# A nanobody interface with thioredoxin, swap by swap

The target was thioredoxin from Flavobacteriia: MEEIRNLIYGDRPVLIDFYTDDCGPCKLLNQVLDELKAEVGDGIEIIRVDIDKEKLTTINFDSTYQIMGTPTMLLFKEGKLVWRYSGVLFKDDLLDRISPFVYETNNV

The starting nanobody, numbered sequentially along its chain, was: DVQLVESGGGSVQAGGSLRLSCAASGRISDNYIMAWFRQAPGKEREFVVAIKVSSGTTSYADSVKGRFTISVDNAKDTVYLQMNSLKPEDTAVYYCAAILQLYGGVAYKEYWGLGTQVTVSS

The predicted pose of the binder on its target:
């Protein structure tokens, strides 16, 4: 929890994926997030939270943000939630949706 | 509701090829993501490949990229997995899955086949 909080208030966008093991869509999204990380590199921090194993972390985020199901992604920038999505997106669609928060005009 | 029946599994020597089929009992609509998963003995089920039917967009696990290809024949409501350059590590039960994501973003329906065994001997 403290490690996640430190990243959220850090200098990079943080994408948190809340997932569970027996979830086909979650496994697909995990692959998509690997593809996203490969493309964006150090421009984003990606954290995966197993809601069945990381119960305290999940409860803390659910109390504030209402994690309604899995997979759920929360995107933080400068300590603030700037984007969220519940479900699966393929890499190009995901990147298009989050690009305003990940890219700022300095990728020339 | 969609029922999925896999076929085409079997035994093959390393370096060989197999083609899996997944016949859907209902029409595969543009709203589906079709996928293959696999499970080796003593391991958790792992993702292999998915295709978004509406766009043809695919995502492959790194371990199968360049060797496996997914395709959909909407006219036959059938999904295929062409597996080339097979390795002993590919030995598993292969499951076809259909994922329908409902509006609201918090719900989806998952339909699973019963699986087909693939065995790759060295």
């Amino acid at each position: 929890m403290e490690e996640i909080r430190n990243l959220i208030y850090g200098d990079r966008p943080v994408l948190i994926d809340f997932y569970t093991d027996d979830c086909g869509p979650c496994k697909l999204l995990n692959q998509v997030l690997d593809e996203l990380k490969a493309e964006v590199g150090d421009g984003i921090e990606i954290i995966r939270v197993d809601i069945d194993k990381e119960k305290l972390t999940t409860i803390n985020f659910d109390s504030t943000y209402q994690i309604m199901g899995t997979p759920t992604m929360l995107l933080f920038k400068e300590g603030k939630l700037v984007w969220r999505y519940s479900g699966v997106l393929f890499k190009d669609d995901l990147l298009d949706r989050i690009s305003p928060f990940v890219y700022e005009t300095n990728n020339v | 509701d969609v029922q999925l029946v896999e076929s085409g599994g079997g035994s093959v020597q390393a370096g060989g090829s197999l083609r899996l089929s997944c016949a859907a009992s209902g029409r595969i609509s543009d709203n589906y993501i079709m996928a293959w998963f696999r499970q080796a003995p003593g391991k958790e089920r792992e993702f292999v490949v998915a295709i978004k039917v509406s766009s043809g967009t695919t995502s492959y696990a790194d371990s199968v990229k360049g060797r496996f290809t997914i395709s959909v024949d909407n006219a036959k409501d059938t999904v295929y997995l062409q597996m080339n350059s097979l390795k002993p590590e590919d030995t598993a039960v292969y499951y076809c899955a259909a994922i329908l994501q409902l509006y609201g973003g918090v719900a989806y329906k998952e339909y699973w086949g019963l699986g087909t065994q693939v065995t790759v001997s060295s």

All structures and effects on binding were computed, not measured.

## The CDR loops across the target surface

The first design carried p.Ile33Met/p.Thr57Phe/p.Gly105Asn/p.Tyr108Phe, and its predicted grip was far looser than that of the starting nanobody. Originally, binder Ile33 lay against target Leu28, Val88 and Phe90, binder Thr57 against target Phe90, and binder Tyr108 against target Cys23 and Pro25. The variant could not be placed reliably, so no single swap could be blamed.

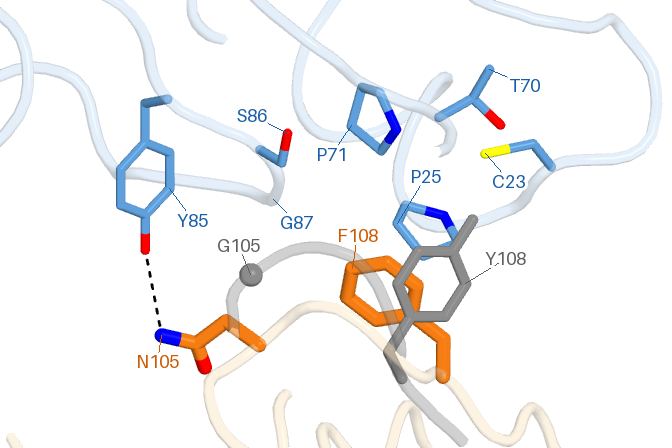
The swaps p.Gly105Asn/p.Tyr108Phe near target Cys23, Pro25, Ser86 and Gly87, with old side chains gray, new ones orange and target residues blue. Only one of the repeated predictions is pictured each time, with dashes for its possible hydrogen bonds; the text follows the consensus of the predictions, so the two can differ.

With p.Ile51Leu/p.Ser59Asp/p.Tyr108Arg/p.Glu110Pro installed, the nanobody was predicted to be a far inferior binder. Binder Ser59 had hydrogen-bonded to target Glu35, and binder Glu110 to the backbone of target Gly24. No trustworthy complex emerged, but aspartate may have repelled Glu35, and proline lacked the polar side chain to replace Glu110.

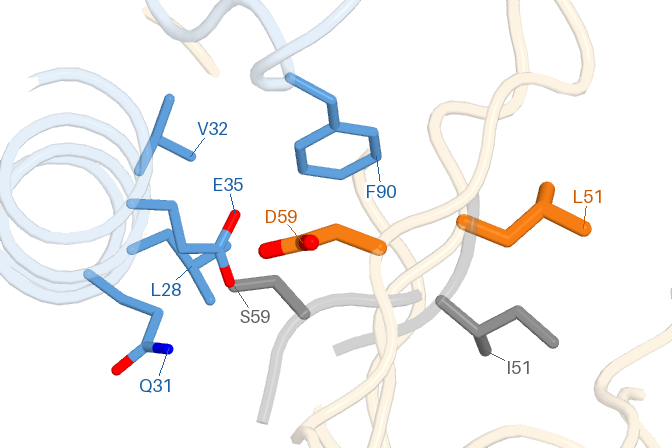
The swaps p.Ile51Leu/p.Ser59Asp near target Gln31, Glu35 and Phe90.

For predicted binding, p.Ile33Lys/p.Thr57Leu/p.Thr58Phe/p.Val106Ser was severely detrimental. Binder Val106 had rested on target Met68, and the new contacts were uncertain. A charged lysine facing the greasy patch of target Leu28, Val88 and Phe90 was one plausible cause.

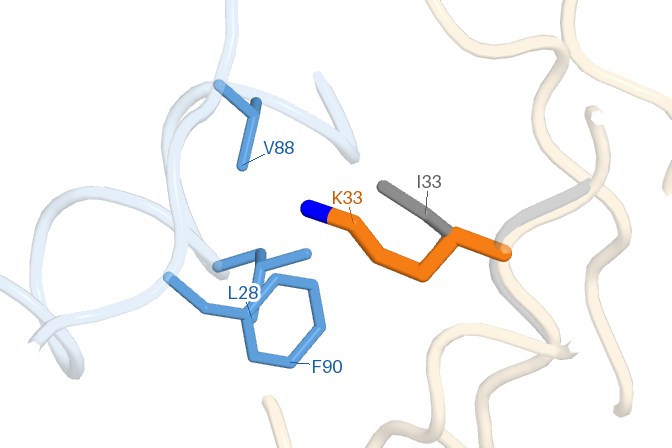
The swap p.Ile33Lys, overlaid on the earlier pose, near target Leu28, Val88 and Phe90.

On its own, p.Tyr108Asp rendered the modelled binder less sticky. The tyrosine had covered target Cys23 and Pro25, whereas aspartate only grazed target Gly87. A short, charged side chain was probably a poor substitute for a ring on this largely nonpolar surface.

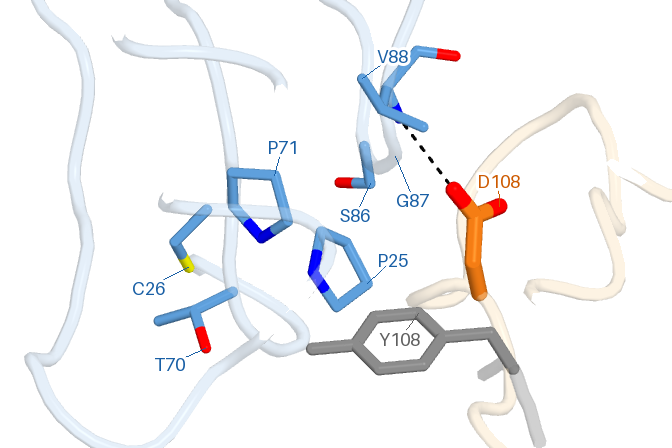
The swap p.Tyr108Asp near target Pro25, Pro71, Gly87 and Val88.

The p.Ile33Leu design had a far looser predicted grip. Isoleucine's contacts with target Leu28, Val88 and Phe90 gave way to no dependable binding mode. Because leucine matches isoleucine in size and greasiness but branches differently, the result suggested that shape mattered at this CDR1 position.

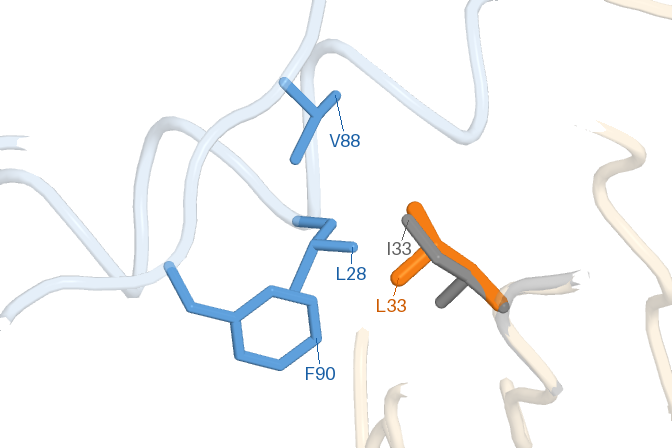
The swap p.Ile33Leu, overlaid on the earlier pose, near target Leu28, Val88 and Phe90.

With p.Ile33Lys/p.Ala50Glu/p.Ile51Tyr/p.Val106Thr in place, the computed result was a much poorer binder. Binder Ile33 and Ala50 had both touched target Leu28 and Phe90. Burying charged groups there would probably be costly, although the variant's placement was too uncertain to confirm this.

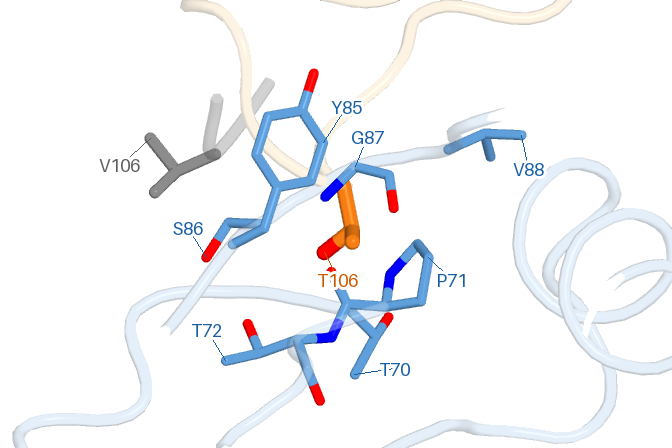
The swap p.Val106Thr, overlaid on the earlier pose, near target Thr70, Pro71 and Ser86.

For modelled binding, p.Ile33Phe/p.Ser59Gly/p.Ile99Thr/p.Gly105Thr was highly detrimental. The swaps enlarged binder residue 33, removed the hydroxyl that bonded to target Glu35, and put a smaller, polar residue where binder Ile99 had met target Pro25. Any of these might have mattered, as no reliable complex formed. The starting nanobody was still the current lead.

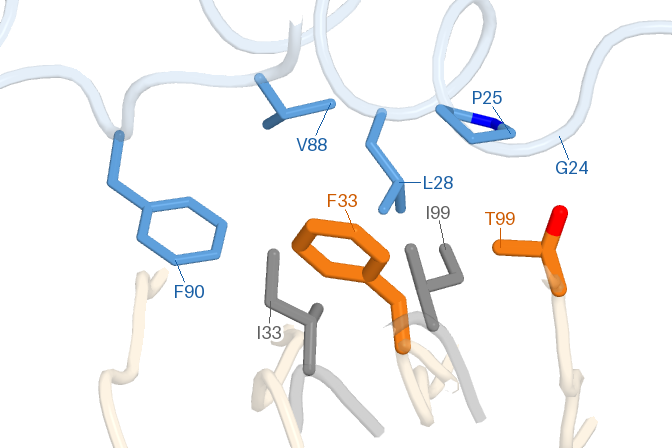
The swaps p.Ile33Phe/p.Ile99Thr near target Pro25, Leu28, Val88 and Phe90.

## CDR3 beside target Pro25 and Met68

The pair p.Val106Gln/p.Tyr108Phe made the binder stickier in the prediction, and this design became the current lead. Binder Gln106 kept the contact with target Met68. Binder Phe108 left target Cys23, stayed on Pro25, and reached Pro71, Gly87 and Val88. This broader seat for the ring may have explained the gain, but neither swap was tested alone.

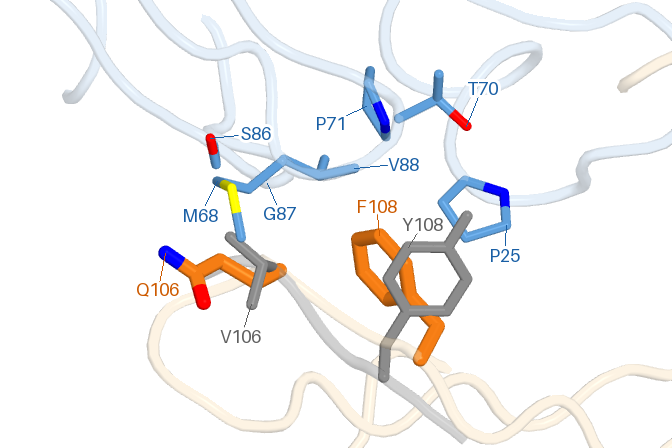
The swaps p.Val106Gln/p.Tyr108Phe near target Pro25, Met68, Pro71 and Val88.

The p.Ile99Val/p.Gln106Thr design was predicted to grip far more loosely than the current lead. Binder Ile99 had leaned on target Pro25, and binder Gln106 on target Met68. Both replacements were shorter and may have fallen out of reach, but no credible arrangement was available to show it.

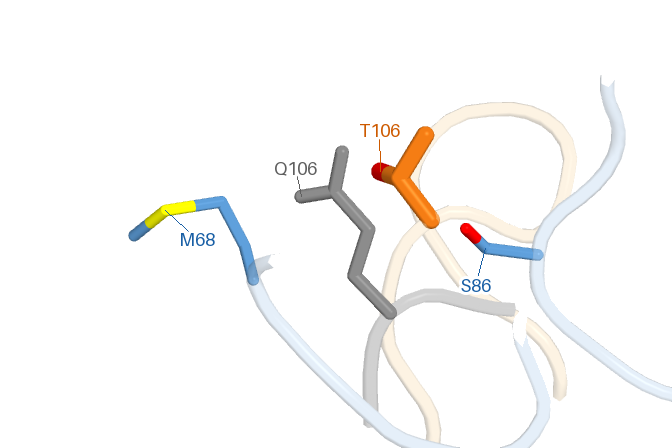
The swap p.Gln106Thr near target Met68 and Ser86.

With p.Ile99Trp installed, the nanobody was predicted to be a superior binder and became the current lead. Isoleucine had touched only target Pro25, while tryptophan spread over Gly24, Pro25 and Leu28 of the target helix. The broad indole ring apparently more than repaid the loss of contact between binder Phe108 and target Val88.

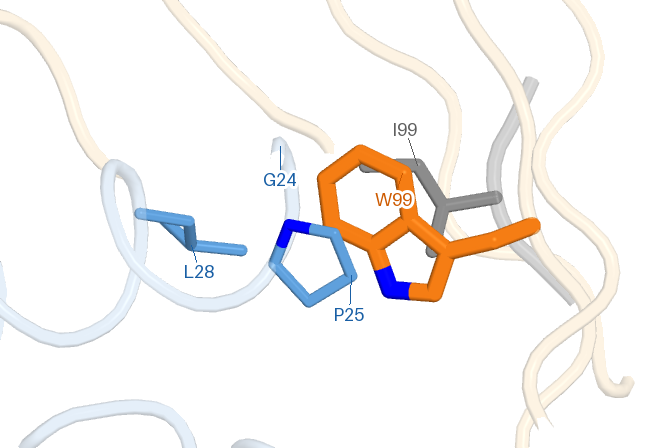
The swap p.Ile99Trp near target Gly24, Pro25 and Leu28.

## CDR2 and CDR3 along the target helix and the Tyr85 to Phe90 stretch

For predicted binding, p.Ala50Ile/p.Lys52Asn/p.Ser59Asp/p.Glu110Met was strongly detrimental. Binder Ala50 had sat against target Leu28, and binder Lys52 against target Phe90. With no dependable structure, crowding at binder position 50, repulsion from target Glu35 and loss of the bond to target Gly24 all remained possible causes.

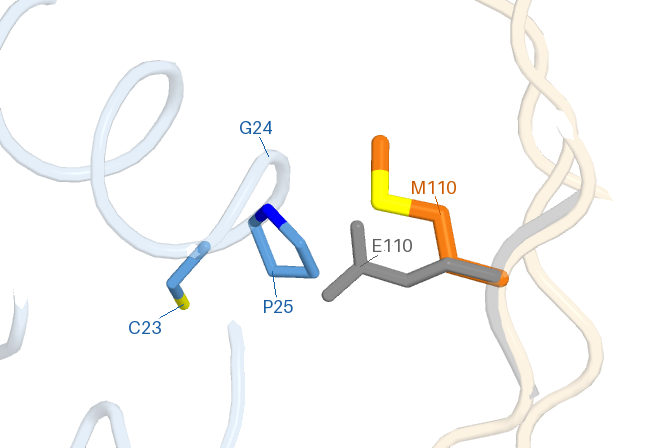
The swap p.Glu110Met, overlaid on the earlier pose, near target Cys23, Gly24 and Pro25.

The pair p.Gly105Ala/p.Phe108Tyr left the modelled binder about as sticky as before and was not kept. Binder residue 105 only brushed target Ser86 in either form. In the current lead, Phe108 no longer held a steady contact with the target, and tyrosine made none either, so the interface had little to gain or lose.

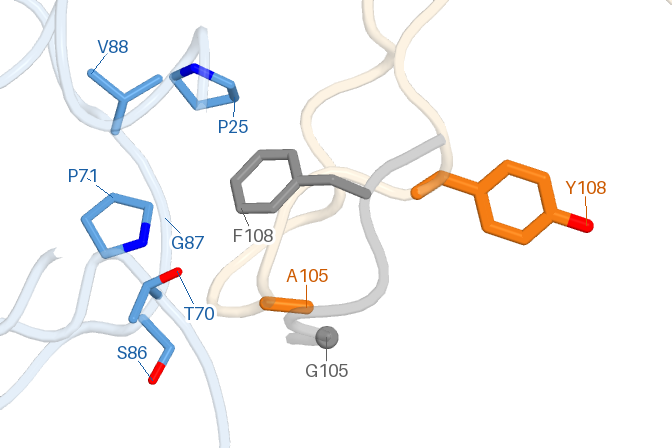
The swaps p.Gly105Ala/p.Phe108Tyr near target Pro25, Ser86 and Val88.

The p.Gln101Arg design's predicted grip was looser than the current lead's. Binder Gln101 had hydrogen-bonded to target Tyr85 and the backbone of target Val88, whereas arginine scarcely reached either. Binder Glu110 also lost its bond to target Gly24. These losses seemed to outweigh the return of binder Phe108 to target Val88.

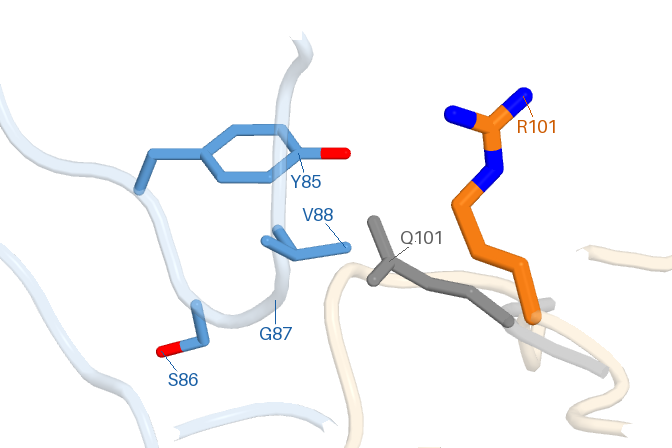
The swap p.Gln101Arg near target Tyr85, Ser86, Gly87 and Val88.

With p.Thr57Ala/p.Ser59Leu/p.Gln101Ala/p.Phe108Arg installed, the nanobody was computed to be a far inferior binder. The swaps removed the binder side chains that had hydrogen-bonded to target Glu35, Tyr85 and Val88. That loss was a reasonable suspect, although the variant's own contacts could not be established.

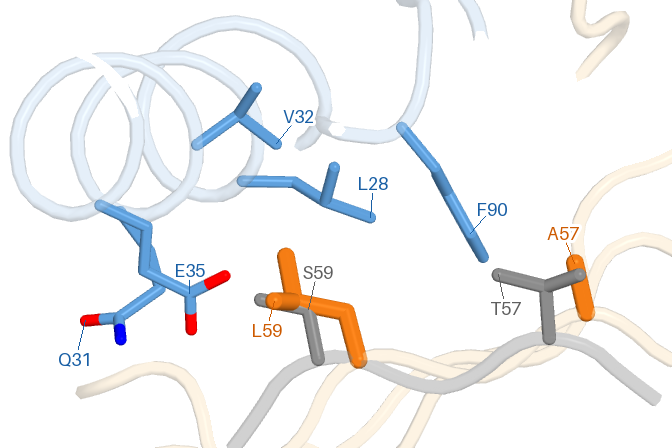
The swaps p.Thr57Ala/p.Ser59Leu near target Gln31, Glu35 and Phe90.

For modelled binding, p.Ser59Tyr/p.Phe108Val was detrimental. Binder Tyr59 kept serine's links to target Glu35 and Phe90 and added target Gln31, Val32 and Lys91, while binder residue 108 stayed disengaged. Elsewhere, binder Ala50 gained target Phe90, and binder Lys65 formed a salt bridge with target Glu35.

Against those gains, binder Ile33 lost target Phe90, binder Tyr60 lost its backbone bond to target Gln31, and binder Asp62 approached the like charge of target Glu35. The bulky tyrosine may have shifted the whole fit, though its effect was not isolated.

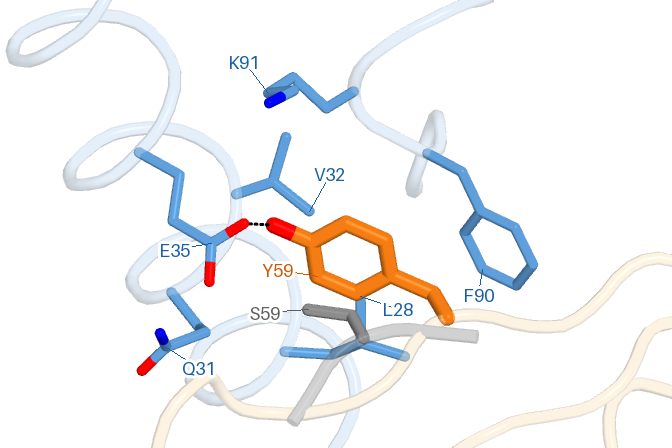
The swap p.Ser59Tyr near target Gln31, Val32, Glu35, Phe90 and Lys91.

With p.Thr57Ser, the binder was expected to bind about as tightly, and the current lead stood. Serine met target Phe90 as threonine had, suggesting that the methyl group was dispensable. Binder Glu44 was no longer close to the like charge of target Asp21, without evident benefit.

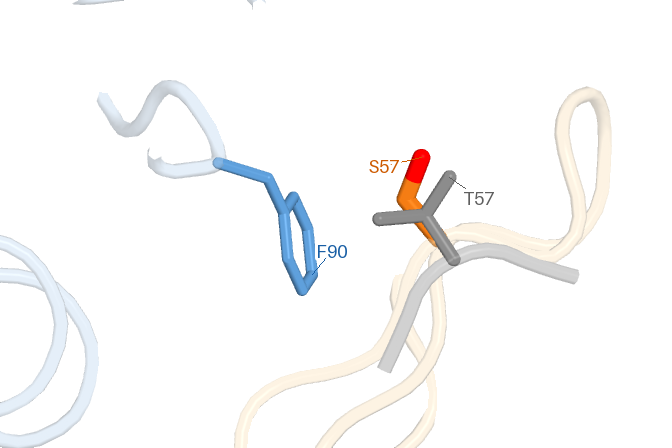
The swap p.Thr57Ser beside target Phe90.

The p.Ile51Arg design's predicted grip was essentially unchanged, and the swap was not kept. Both side chains only skimmed target Phe90, which probably explained why so large a chemical change was tolerated. Added packing of binder Gln101 against target Val88 made no clear difference.

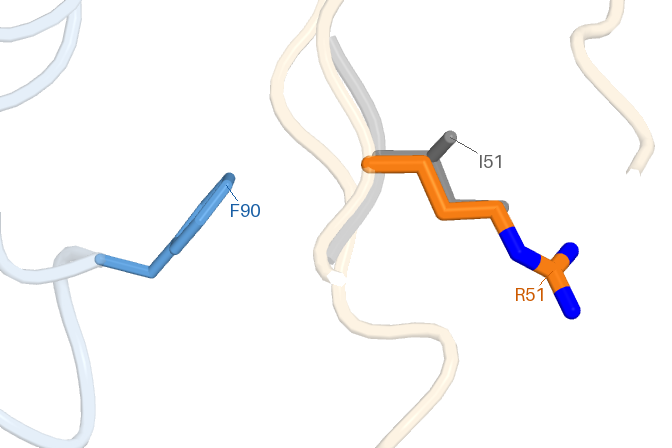
The swap p.Ile51Arg beside target Phe90.

With p.Thr57Ser/p.Leu100Glu/p.Gln101Arg/p.Phe108Tyr installed, the nanobody was predicted to be a superior binder and became the current lead. Binder Arg101 lay against target Tyr85 and hydrogen-bonded both to it and to the backbone of target Ser86. Binder Tyr108 settled onto target Pro25, Gly87 and Val88, taking over the Val88 backbone bond formerly made by binder Gln101. Binder Ser57 stayed on target Phe90, now joined by binder Ala50, while binder residue 100 had no steady contact before or after.

Arginine alone had been unfavorable, and tyrosine had shown no benefit alongside p.Gly105Ala. The two may have cooperated, with tyrosine supplying the bond that arginine gave up, but contributions from the other swaps could not be excluded.

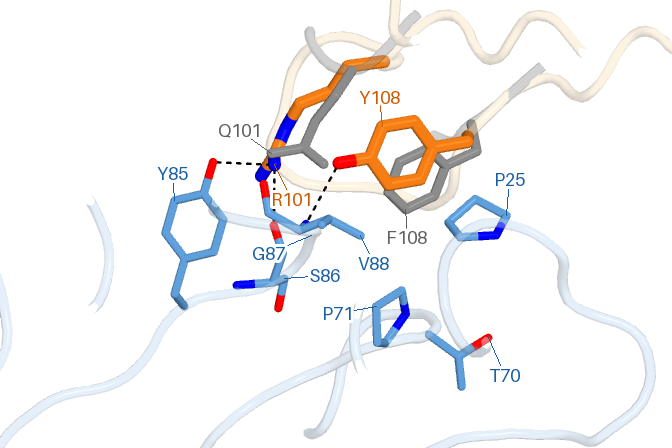
The swaps p.Gln101Arg/p.Phe108Tyr near target Pro25, Tyr85, Ser86 and Val88.

For predicted binding, p.Ala50Gln was detrimental. Glutamine kept alanine's contacts with target Leu28 and Phe90 and added a hydrogen bond to the Leu28 backbone. Binder Ile33 gained target Val88, and binder Phe37 traded target Gly24 for Leu28. However, binder Arg101 lost its packing against target Tyr85, and binder Glu110 its bond to target Gly24. The longer side chain seemed to buy a local bond at the expense of the CDR3 fit.

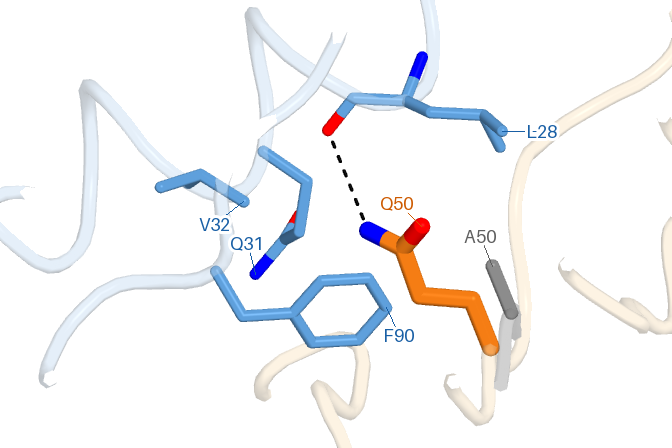
The swap p.Ala50Gln near target Leu28, Gln31, Val32 and Phe90.

## The whole interface

The best design overall carried p.Thr57Ser/p.Ile99Trp/p.Leu100Glu/p.Gln101Arg/p.Val106Gln, with binder position 108 back at its original tyrosine. It was predicted to bind far better than the starting nanobody, and its interface was modelled with confidence.

Its sequence was: DVQLVESGGGSVQAGGSLRLSCAASGRISDNYIMAWFRQAPGKEREFVVAIKVSSGSTSYADSVKGRFTISVDNAKDTVYLQMNSLKPEDTAVYYCAAWERLYGGQAYKEYWGLGTQVTVSS

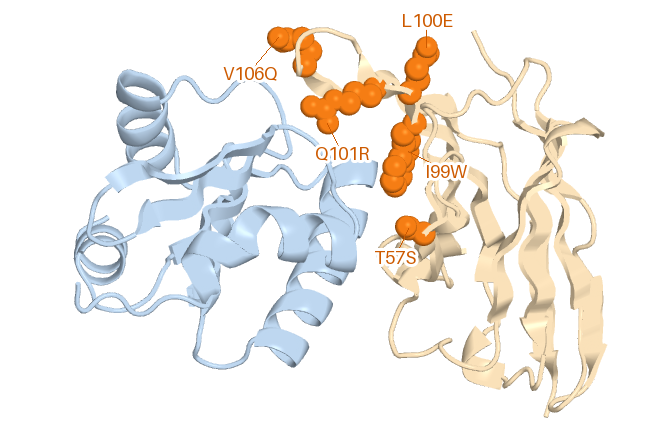
The whole final complex, with the target pale blue, the binder pale orange and side chains that differ from the start as orange spheres.

Around target Leu28 and Phe90, the predictions favored a close nonpolar fit, with isoleucine at binder position 33 and a small alanine at 50. Binder Lys52 and either serine or threonine at 57 also lined target Phe90. A small hydrogen-bonding serine at binder position 59 suited target Glu35, while framework residues Phe37, Phe47 and Tyr60 supported the binder along the target helix.

In CDR3, the predictions favored a broad tryptophan at 99 over target Gly24, Pro25 and Leu28, with binder Glu110 retained to bond to the Gly24 backbone. Binder position 108 did best with an aromatic ring. Position 101 called for a hydrogen-bonding partner for the target's Tyr85 to Val88 stretch: glutamine, or arginine in the combination that included Tyr108.

The predictions argued against leucine at binder position 33, glutamine at 50 and aspartate at 108. Less certainly, because those swaps came in groups, they disfavored charges facing target Leu28 and Phe90, and acidic or bulky residues at binder position 59. Extra contacts at one position were not enough when the fit elsewhere suffered.